Mutating a nanobody against a YcfA family protein

The target is a YcfA family protein from Methylobacterium.

Target sequence: MAPKQRSRKTRDVLSMLAKDGWFVARKGPGDHVQYKHPTKPGKVTVDGGASEIPTGTLHNIYRQAGWEW

Starting nanobody, numbered sequentially along the chain: QVQLQESGGGLVQPGGSLRLSCAASGSIFVILPSGWYRQTPGNQRELVATITSNGTAKYADSLKGRFTISRENAENTVYLQMNSLKPEDTAIYYCKYQILDDNYRAEDYWGQGTQVTVSS

Co-folded model of the target and the binder:
Amino acid sequence: MAPKQRSRKTRDVLSMLAKDGWFVARKGPGDHVQYKHPTKPGKVTVDGGASEIPTGTLHNIYRQAGWEW
Amino acid sequence: QVQLQESGGGLVQPGGSLRLSCAASGSIFVILPSGWYRQTPGNQRELVATITSNGTAKYADSLKGRFTISRENAENTVYLQMNSLKPEDTAIYYCKYQILDDNYRAEDYWGQGTQVTVSS
């Protein structure tokens, strides 16, 4: 089994959300943007003003998006 | 800024085919799910088809099998192939893009609309 390689770059996370079919549902305070999915429950919020995402926040995004950590 | 260029509509006989296209240009980082909607007078716009950046398509249930959405990533262009057209497909067809720019700002962009008329 190959080790997981997770990018913390905001650009890469946004590309992954787009590929998985997430769309912008609401623009929040500052540069935060809320994403929803047509068939998945919940929401994912990403700070577009940050070039990198802290690891703890990245873990929450993966959980909310249903991606394997 | 993003500009949309729609083309491909017109008048066609029942059973005929049309291919709509919608090209986006400008400041584009990534295109989120985008697609086609249609509208008849007195009604709300209804979804026809959507497609993700990697080509995963979804269709309104009533249109499965007759319409095919596709995209050309190199040209930022989305196509709607409409086959076996029926008079009830007569509508104005709008492309819609939800686009992230290079600052990760998201905006919805709508085409001006392309008339499709299916008449016997």

Every structure here, and every verdict on whether a mutation helps, harms or maintains binding, is computed rather than measured.

1. Problem: Is the leucine 32 to methionine mutant, in CDR1, predicted to bind less well than the incumbent, the best design so far? Solution: No, about as well. Leu32 rests against the target's Ala18, and the longer, flexible methionine also reaches target Phe23 and Tyr35. The wider hydrophobic contact brings no clear gain, so leucine stays.

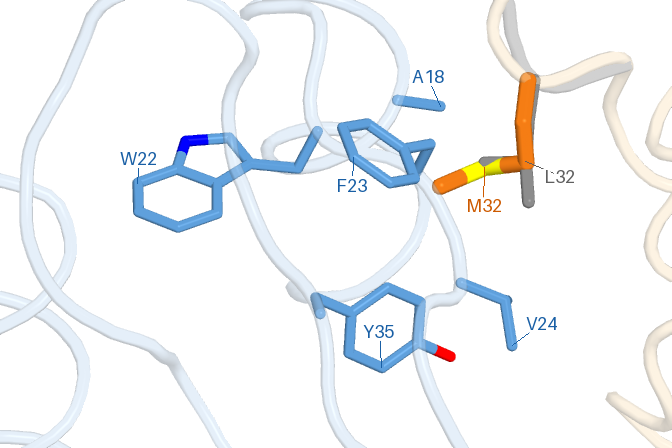
Leucine 32 to methionine near target Ala18, Phe23 and Tyr35, with the old side chain gray, the new one orange and target residues blue. Here and below, any dashes link polar atoms that lie close in one sampled model; the text goes by what most predictions agree on, which may be fewer bonds.

2. Problem: Is the tyrosine 104 to aspartate mutant, in CDR3, a poorer predicted binder than the incumbent? Solution: Yes, a poorer one. Tyr104 lies against the target's Thr10, Arg11, Leu14 and Gly48, whereas the mutant cannot be placed reliably. A short carboxylate probably cannot replace the ring's broad surface, even with a positive arginine nearby. Tyrosine stays.

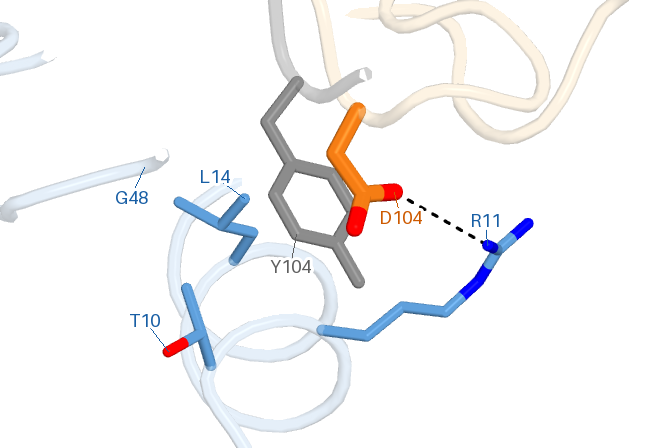
Tyrosine 104 to aspartate, with target Thr10, Arg11, Leu14 and Gly48.

3. Problem: Would lysine 58 to leucine, in CDR2, strengthen the modelled grip on the target? Solution: No, it stays roughly where it was. Lys58 only grazes the target's Pro38 and Thr39, while leucine settles against Pro38. That small nonpolar contact seems to be worth little, and lysine is kept.

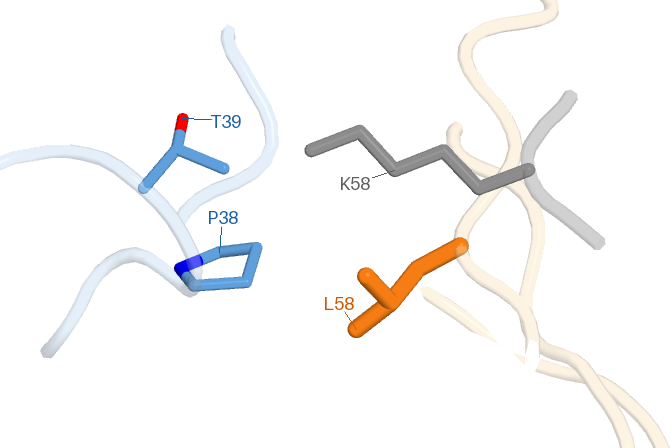
Lysine 58 to leucine, with target Pro38 and Thr39.

4. Problem: What happens to predicted binding when the nanobody carries leucine 32 to tyrosine? Solution: It probably deteriorates. Leucine touches the target's Ala18, but tyrosine leaves the complex without a dependable model. Since methionine is tolerated, this site may accept a pliable chain more readily than a wide, rigid ring. Leucine remains.

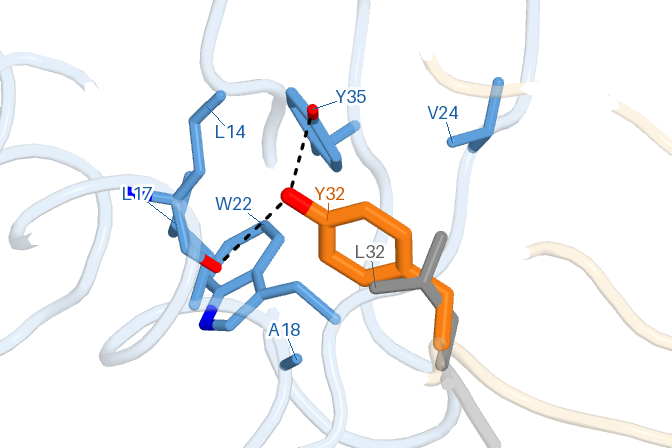
Leucine 32 to tyrosine among target Leu14, Ala18, Trp22 and Tyr35.

5. Problem: Is alanine 106 to tyrosine, in CDR3, expected to enhance affinity, reduce it or be neutral? Solution: It is predicted to reduce affinity. Ala106 touches the target's Val24, and its backbone hydrogen-bonds to target Lys27. The mutant's placement is uncertain, perhaps because a large ring crowds this close approach to the target's strand. It is discarded.

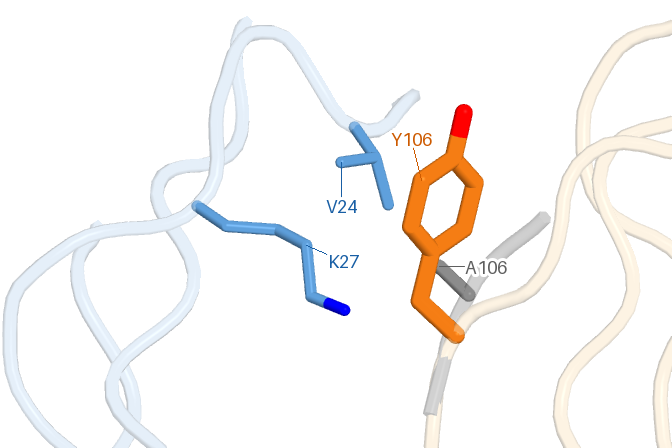
Alanine 106 to tyrosine, with target Val24 and Lys27.

6. Problem: In predicted binding, is glutamine 98 to asparagine, in CDR3, an improvement or a regression over the incumbent? Solution: A large regression. Gln98 contacts the target's Phe23 and Val24 and hydrogen-bonds to the Val24 backbone. The mutant yields no trustworthy arrangement. Asparagine keeps the amide but is one carbon shorter, so it probably falls short of that backbone. Glutamine stays.

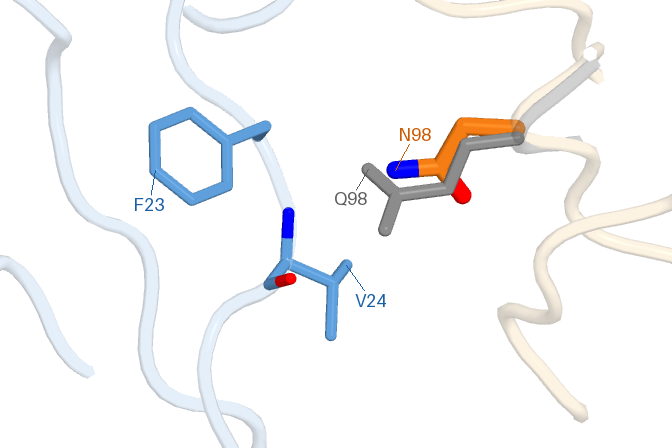
Glutamine 98 to asparagine near target Phe23 and Val24, with the mutant laid onto the incumbent's pose.

7. Problem: Is the phenylalanine 29 to leucine mutant, in CDR1, expected to bind less well than the incumbent? Solution: Yes, far less well. Phe29 leans on Arg11 and Leu14 of the target's helix, and with leucine the binding position becomes unclear. Hydrophobicity alone seems insufficient: a flat aromatic face may suit the arginine in a way a branched chain cannot. Phenylalanine is retained.

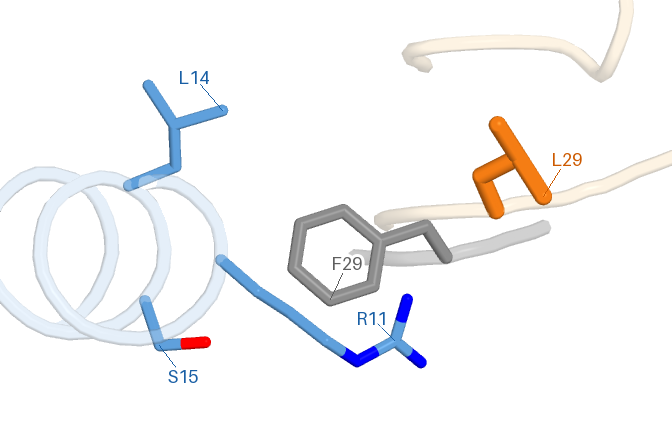
Phenylalanine 29 to leucine near target Arg11, Leu14 and Ser15, with the mutant laid onto the incumbent's pose.

8. Problem: Is the alanine 106 to proline mutant a poorer predicted binder than the incumbent? Solution: No, a better one. Proline keeps alanine's contact with target Val24 and the backbone hydrogen bond to target Lys27, and now nestles against Lys27 and target Val33. Its compact ring plausibly fills the space while stiffening CDR3. Elsewhere, the binder's Pro33 loses target Trp22 and its Asn54 loses target Lys19. This mutant becomes the incumbent.

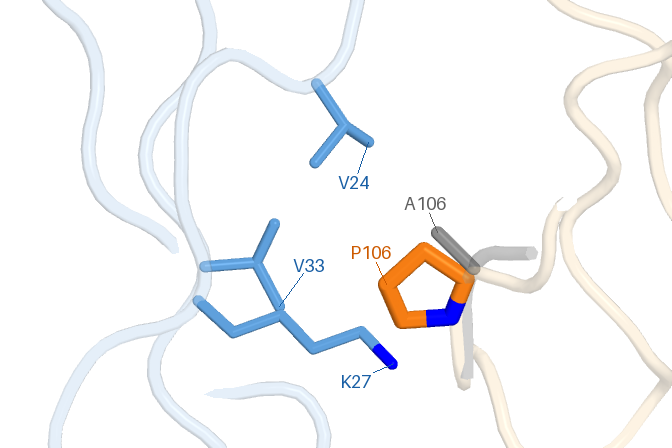
Alanine 106 to proline, with target Val24, Lys27 and Val33.

9. Problem: Would glutamate 107 to lysine, in CDR3, tighten the predicted grip? Solution: No, it is about unchanged. Glu107 forms a salt bridge with the target's Lys27 in the starting design but only brushes it in the incumbent, and lysine makes no lasting target contact. Tolerance of the reversed charge suggests that the pairing now matters little. Glutamate stays.

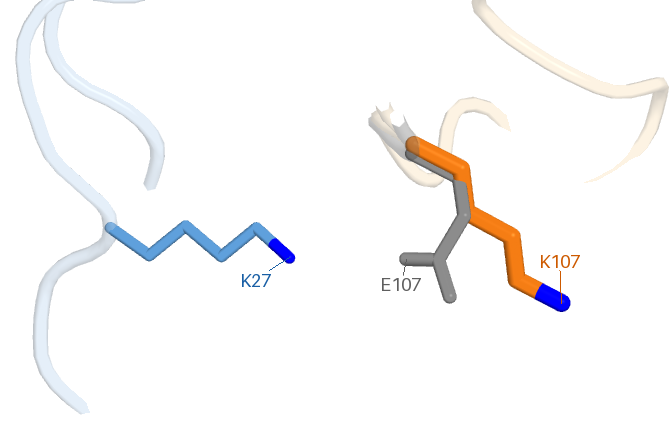
Glutamate 107 to lysine, with target Lys27.

10. Problem: What happens to modelled binding with glutamine 98 to glutamate? Solution: It probably deteriorates sharply. Gln98 touches target Val24 and hydrogen-bonds to its backbone, while the mutant has no reliable placement. Glutamate has the same reach but carries a charge and lacks the amide's donor hydrogens. Together with the asparagine result, this suggests that both length and chemistry matter. The incumbent stands.

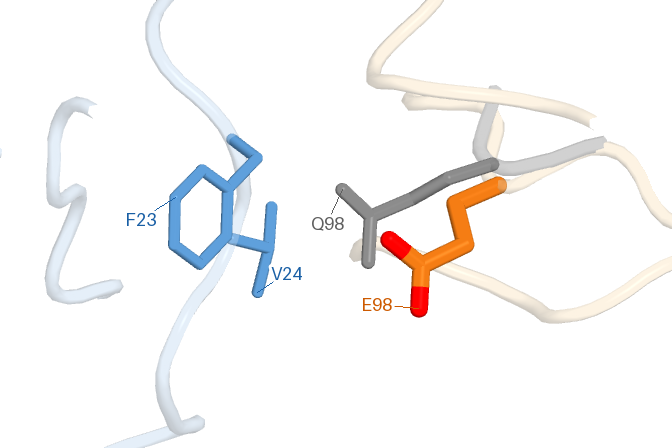
Glutamine 98 to glutamate near target Phe23 and Val24, with the mutant laid onto the incumbent's pose.

11. Problem: How is proline 106 to leucine classed for predicted affinity: enhancing, reducing or neutral? Solution: Strongly affinity-reducing. Pro106 fits against the target's Val24, Lys27 and Val33, with a backbone hydrogen bond to Lys27, but the leucine mutant cannot be positioned with any certainty. Like tyrosine, leucine may be too bulky, and it also gives up proline's backbone restraint. Proline stays.

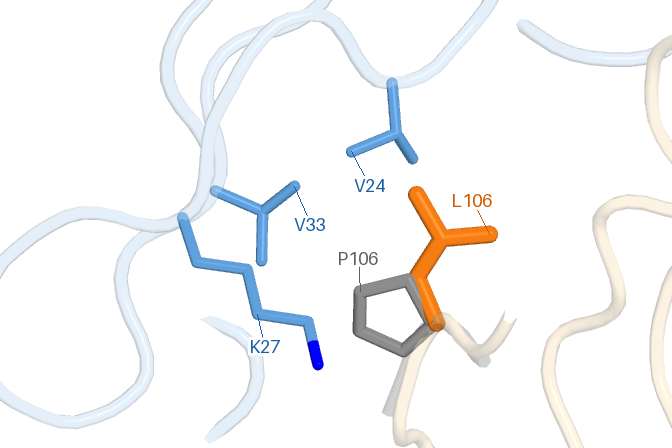
Proline 106 to leucine near target Val24, Lys27 and Val33, with the mutant laid onto the incumbent's pose.

12. Problem: Is proline 33 to glutamate, in CDR1, a predicted improvement or regression in binding? Solution: An improvement. Both residues touch the target's Phe23, so the visible differences lie elsewhere. The binder's Leu32 gains target Phe23 and its Asn54 gains target Asp20 and Gly21, while its Ser53 loses a hydrogen bond to the target's Ala18 backbone. Removing proline may let the loops settle differently. This mutant is the new incumbent.

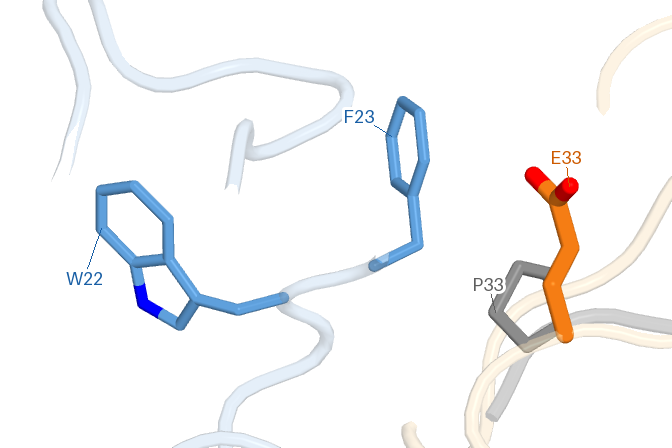
Proline 33 to glutamate, with target Trp22 and Phe23.

13. Problem: Is the threonine 56 to arginine mutant, in CDR2, predicted to bind less well than the incumbent? Solution: Yes, less well. Thr56 meets the target's Pro38, and arginine extends to target Thr39 too. The binder's Ser53 regains its bond to the target's Ala18 backbone, but its Lys58 loses Pro38. These contacts do not clearly explain the decline, though two neighbouring positive side chains may compete. Threonine is kept.

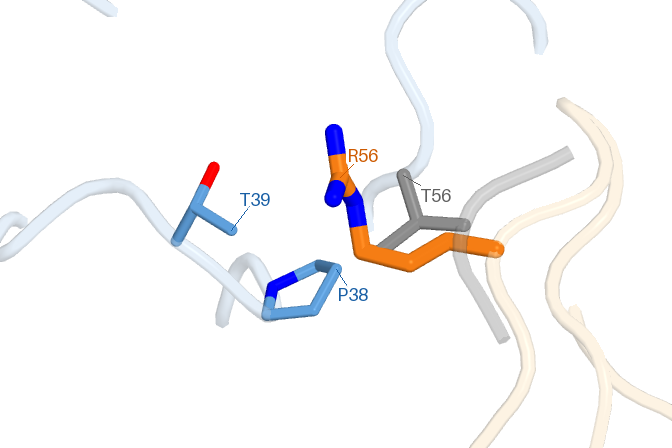
Threonine 56 to arginine, with target Pro38 and Thr39.

14. Problem: Is the glutamate 33 to leucine mutant expected to be a poorer binder than the incumbent? Solution: No, a better binder. The partner is still the target's Phe23, so the contacts alone show no reason. Leucine presumably keeps the backbone freedom gained by removing proline while offering the aromatic ring a nonpolar neighbour in place of a charge. This mutant takes over as incumbent, carrying Leu33 and Pro106.

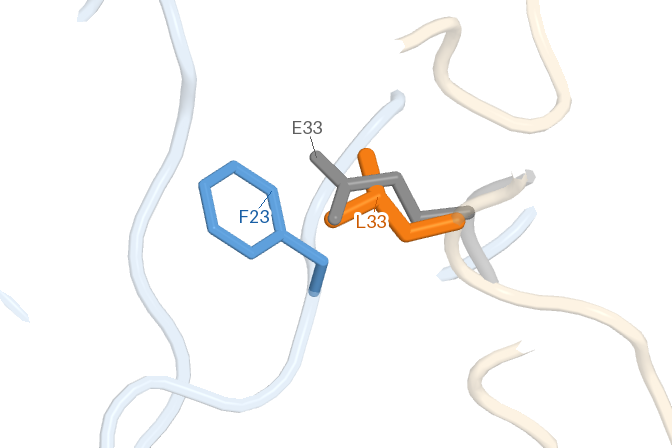
Glutamate 33 to leucine, with target Phe23.

15. Problem: Would glycine 55 to aspartate, in CDR2, strengthen the computed grip? Solution: No, it remains about level. Neither residue makes persistent contact with the target, so the added charge probably faces solvent. Glycine stays.

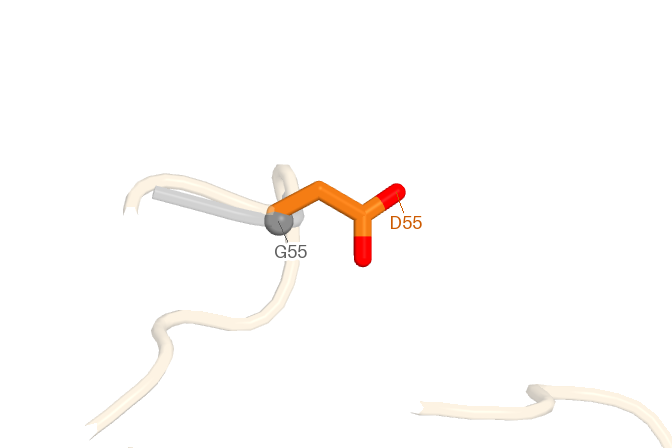
Glycine 55 to aspartate, with no target residue close enough to be drawn.

16. Problem: What happens to predicted binding when the present incumbent carries glutamine 98 to glutamate? Solution: It probably deteriorates greatly. Gln98 touches target Val24 and bonds to its backbone. The mutant docks differently, with Glu98 lying against the target's Arg11 in a salt bridge. That new pairing apparently cannot make up for leaving the original arrangement, and glutamine is retained.

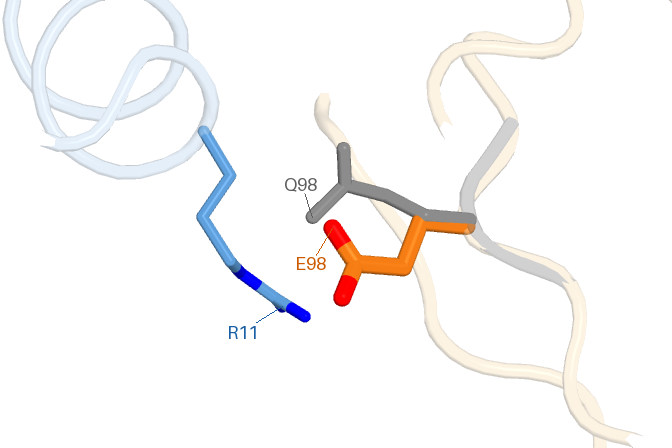
Glutamine 98 to glutamate near target Arg11, with the incumbent laid onto the mutant's pose.

17. Problem: Does proline 106 to isoleucine count as enhancing, reducing or neutral for predicted affinity? Solution: Strongly reducing. Isoleucine touches the target's Val24, Lys27 and Val33 just as proline does, and even shows a backbone hydrogen bond to Lys27, so the contacts do not account for the loss. A preference for compact residues would fit, since tyrosine and leucine also fare badly. Proline remains.

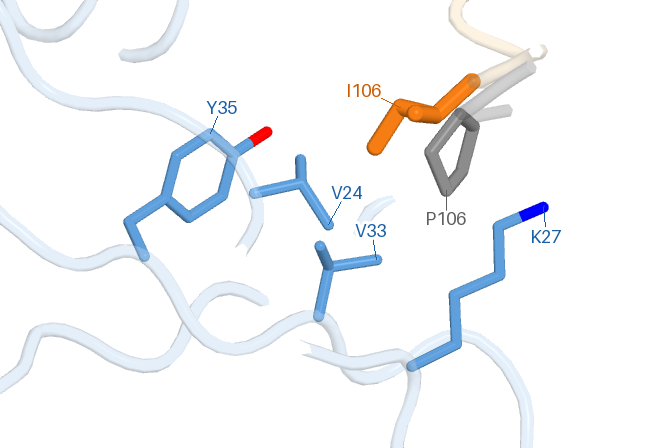
Proline 106 to isoleucine, with target Val24, Lys27, Val33 and Tyr35.

18. Problem: In modelled binding, is serine 53 to alanine, in CDR2, an improvement or a regression over the incumbent? Solution: Neither; it performs on par. Ser53 only skims the target's Ala18, whereas alanine sits against it. The binder's Leu32 gains target Tyr35 and its Val30 loses Ala18. The changes may offset one another, and serine stays.

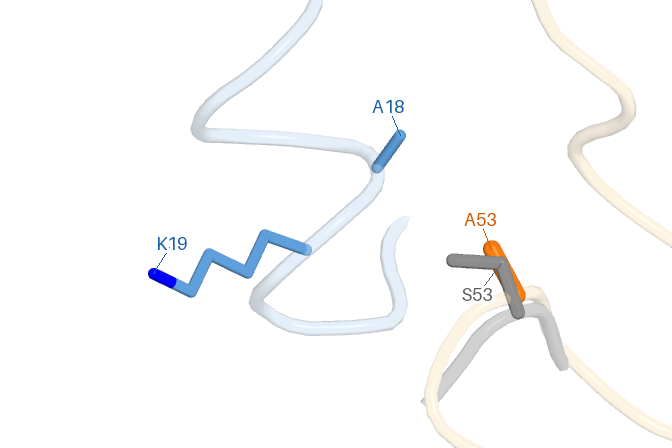
Serine 53 to alanine, with target Ala18 and Lys19.

The best design is the incumbent from mutant 14, which differs from the start by proline 33 to leucine and alanine 106 to proline. It is predicted to bind far better than the starting nanobody, and its interface is modelled with confidence.

Final sequence: QVQLQESGGGLVQPGGSLRLSCAASGSIFVILLSGWYRQTPGNQRELVATITSNGTAKYADSLKGRFTISRENAENTVYLQMNSLKPEDTAIYYCKYQILDDNYRPEDYWGQGTQVTVSS

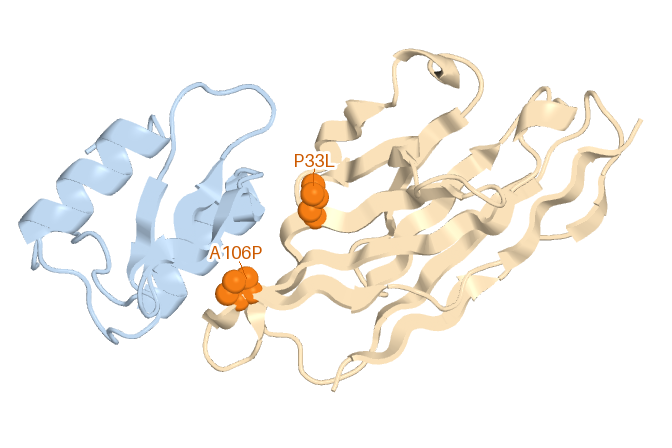
The whole final complex, with the target pale blue, the binder pale orange and the side chains that differ from the start as orange spheres.

What do the predictions favor against this target? Along its helix, they favor the binder's aromatic Phe29 against Arg11 and Tyr104 against Thr10, Arg11 and Leu14, with the binder's untested Leu100 also touching Leu14. Along the target's strands, they favor the binder's Gln98, a neutral amide long enough to bond to the Val24 backbone, and a compact proline at 106 against Val24, Lys27 and Val33. Around target Ala18 and Phe23, they favor aliphatic binder residues: leucine or methionine at 32, and leucine at 33.

CDR2 meets the target's Asp20, Gly21 and Pro38 and tolerates the mutations tried at 53, 55 and 58, while the charge at 107 in CDR3 seems unimportant. The predictions disfavor leucine at binder position 29, tyrosine at 32, arginine at 56, a shorter or charged residue at 98, aspartate at 104 and bulky side chains at 106.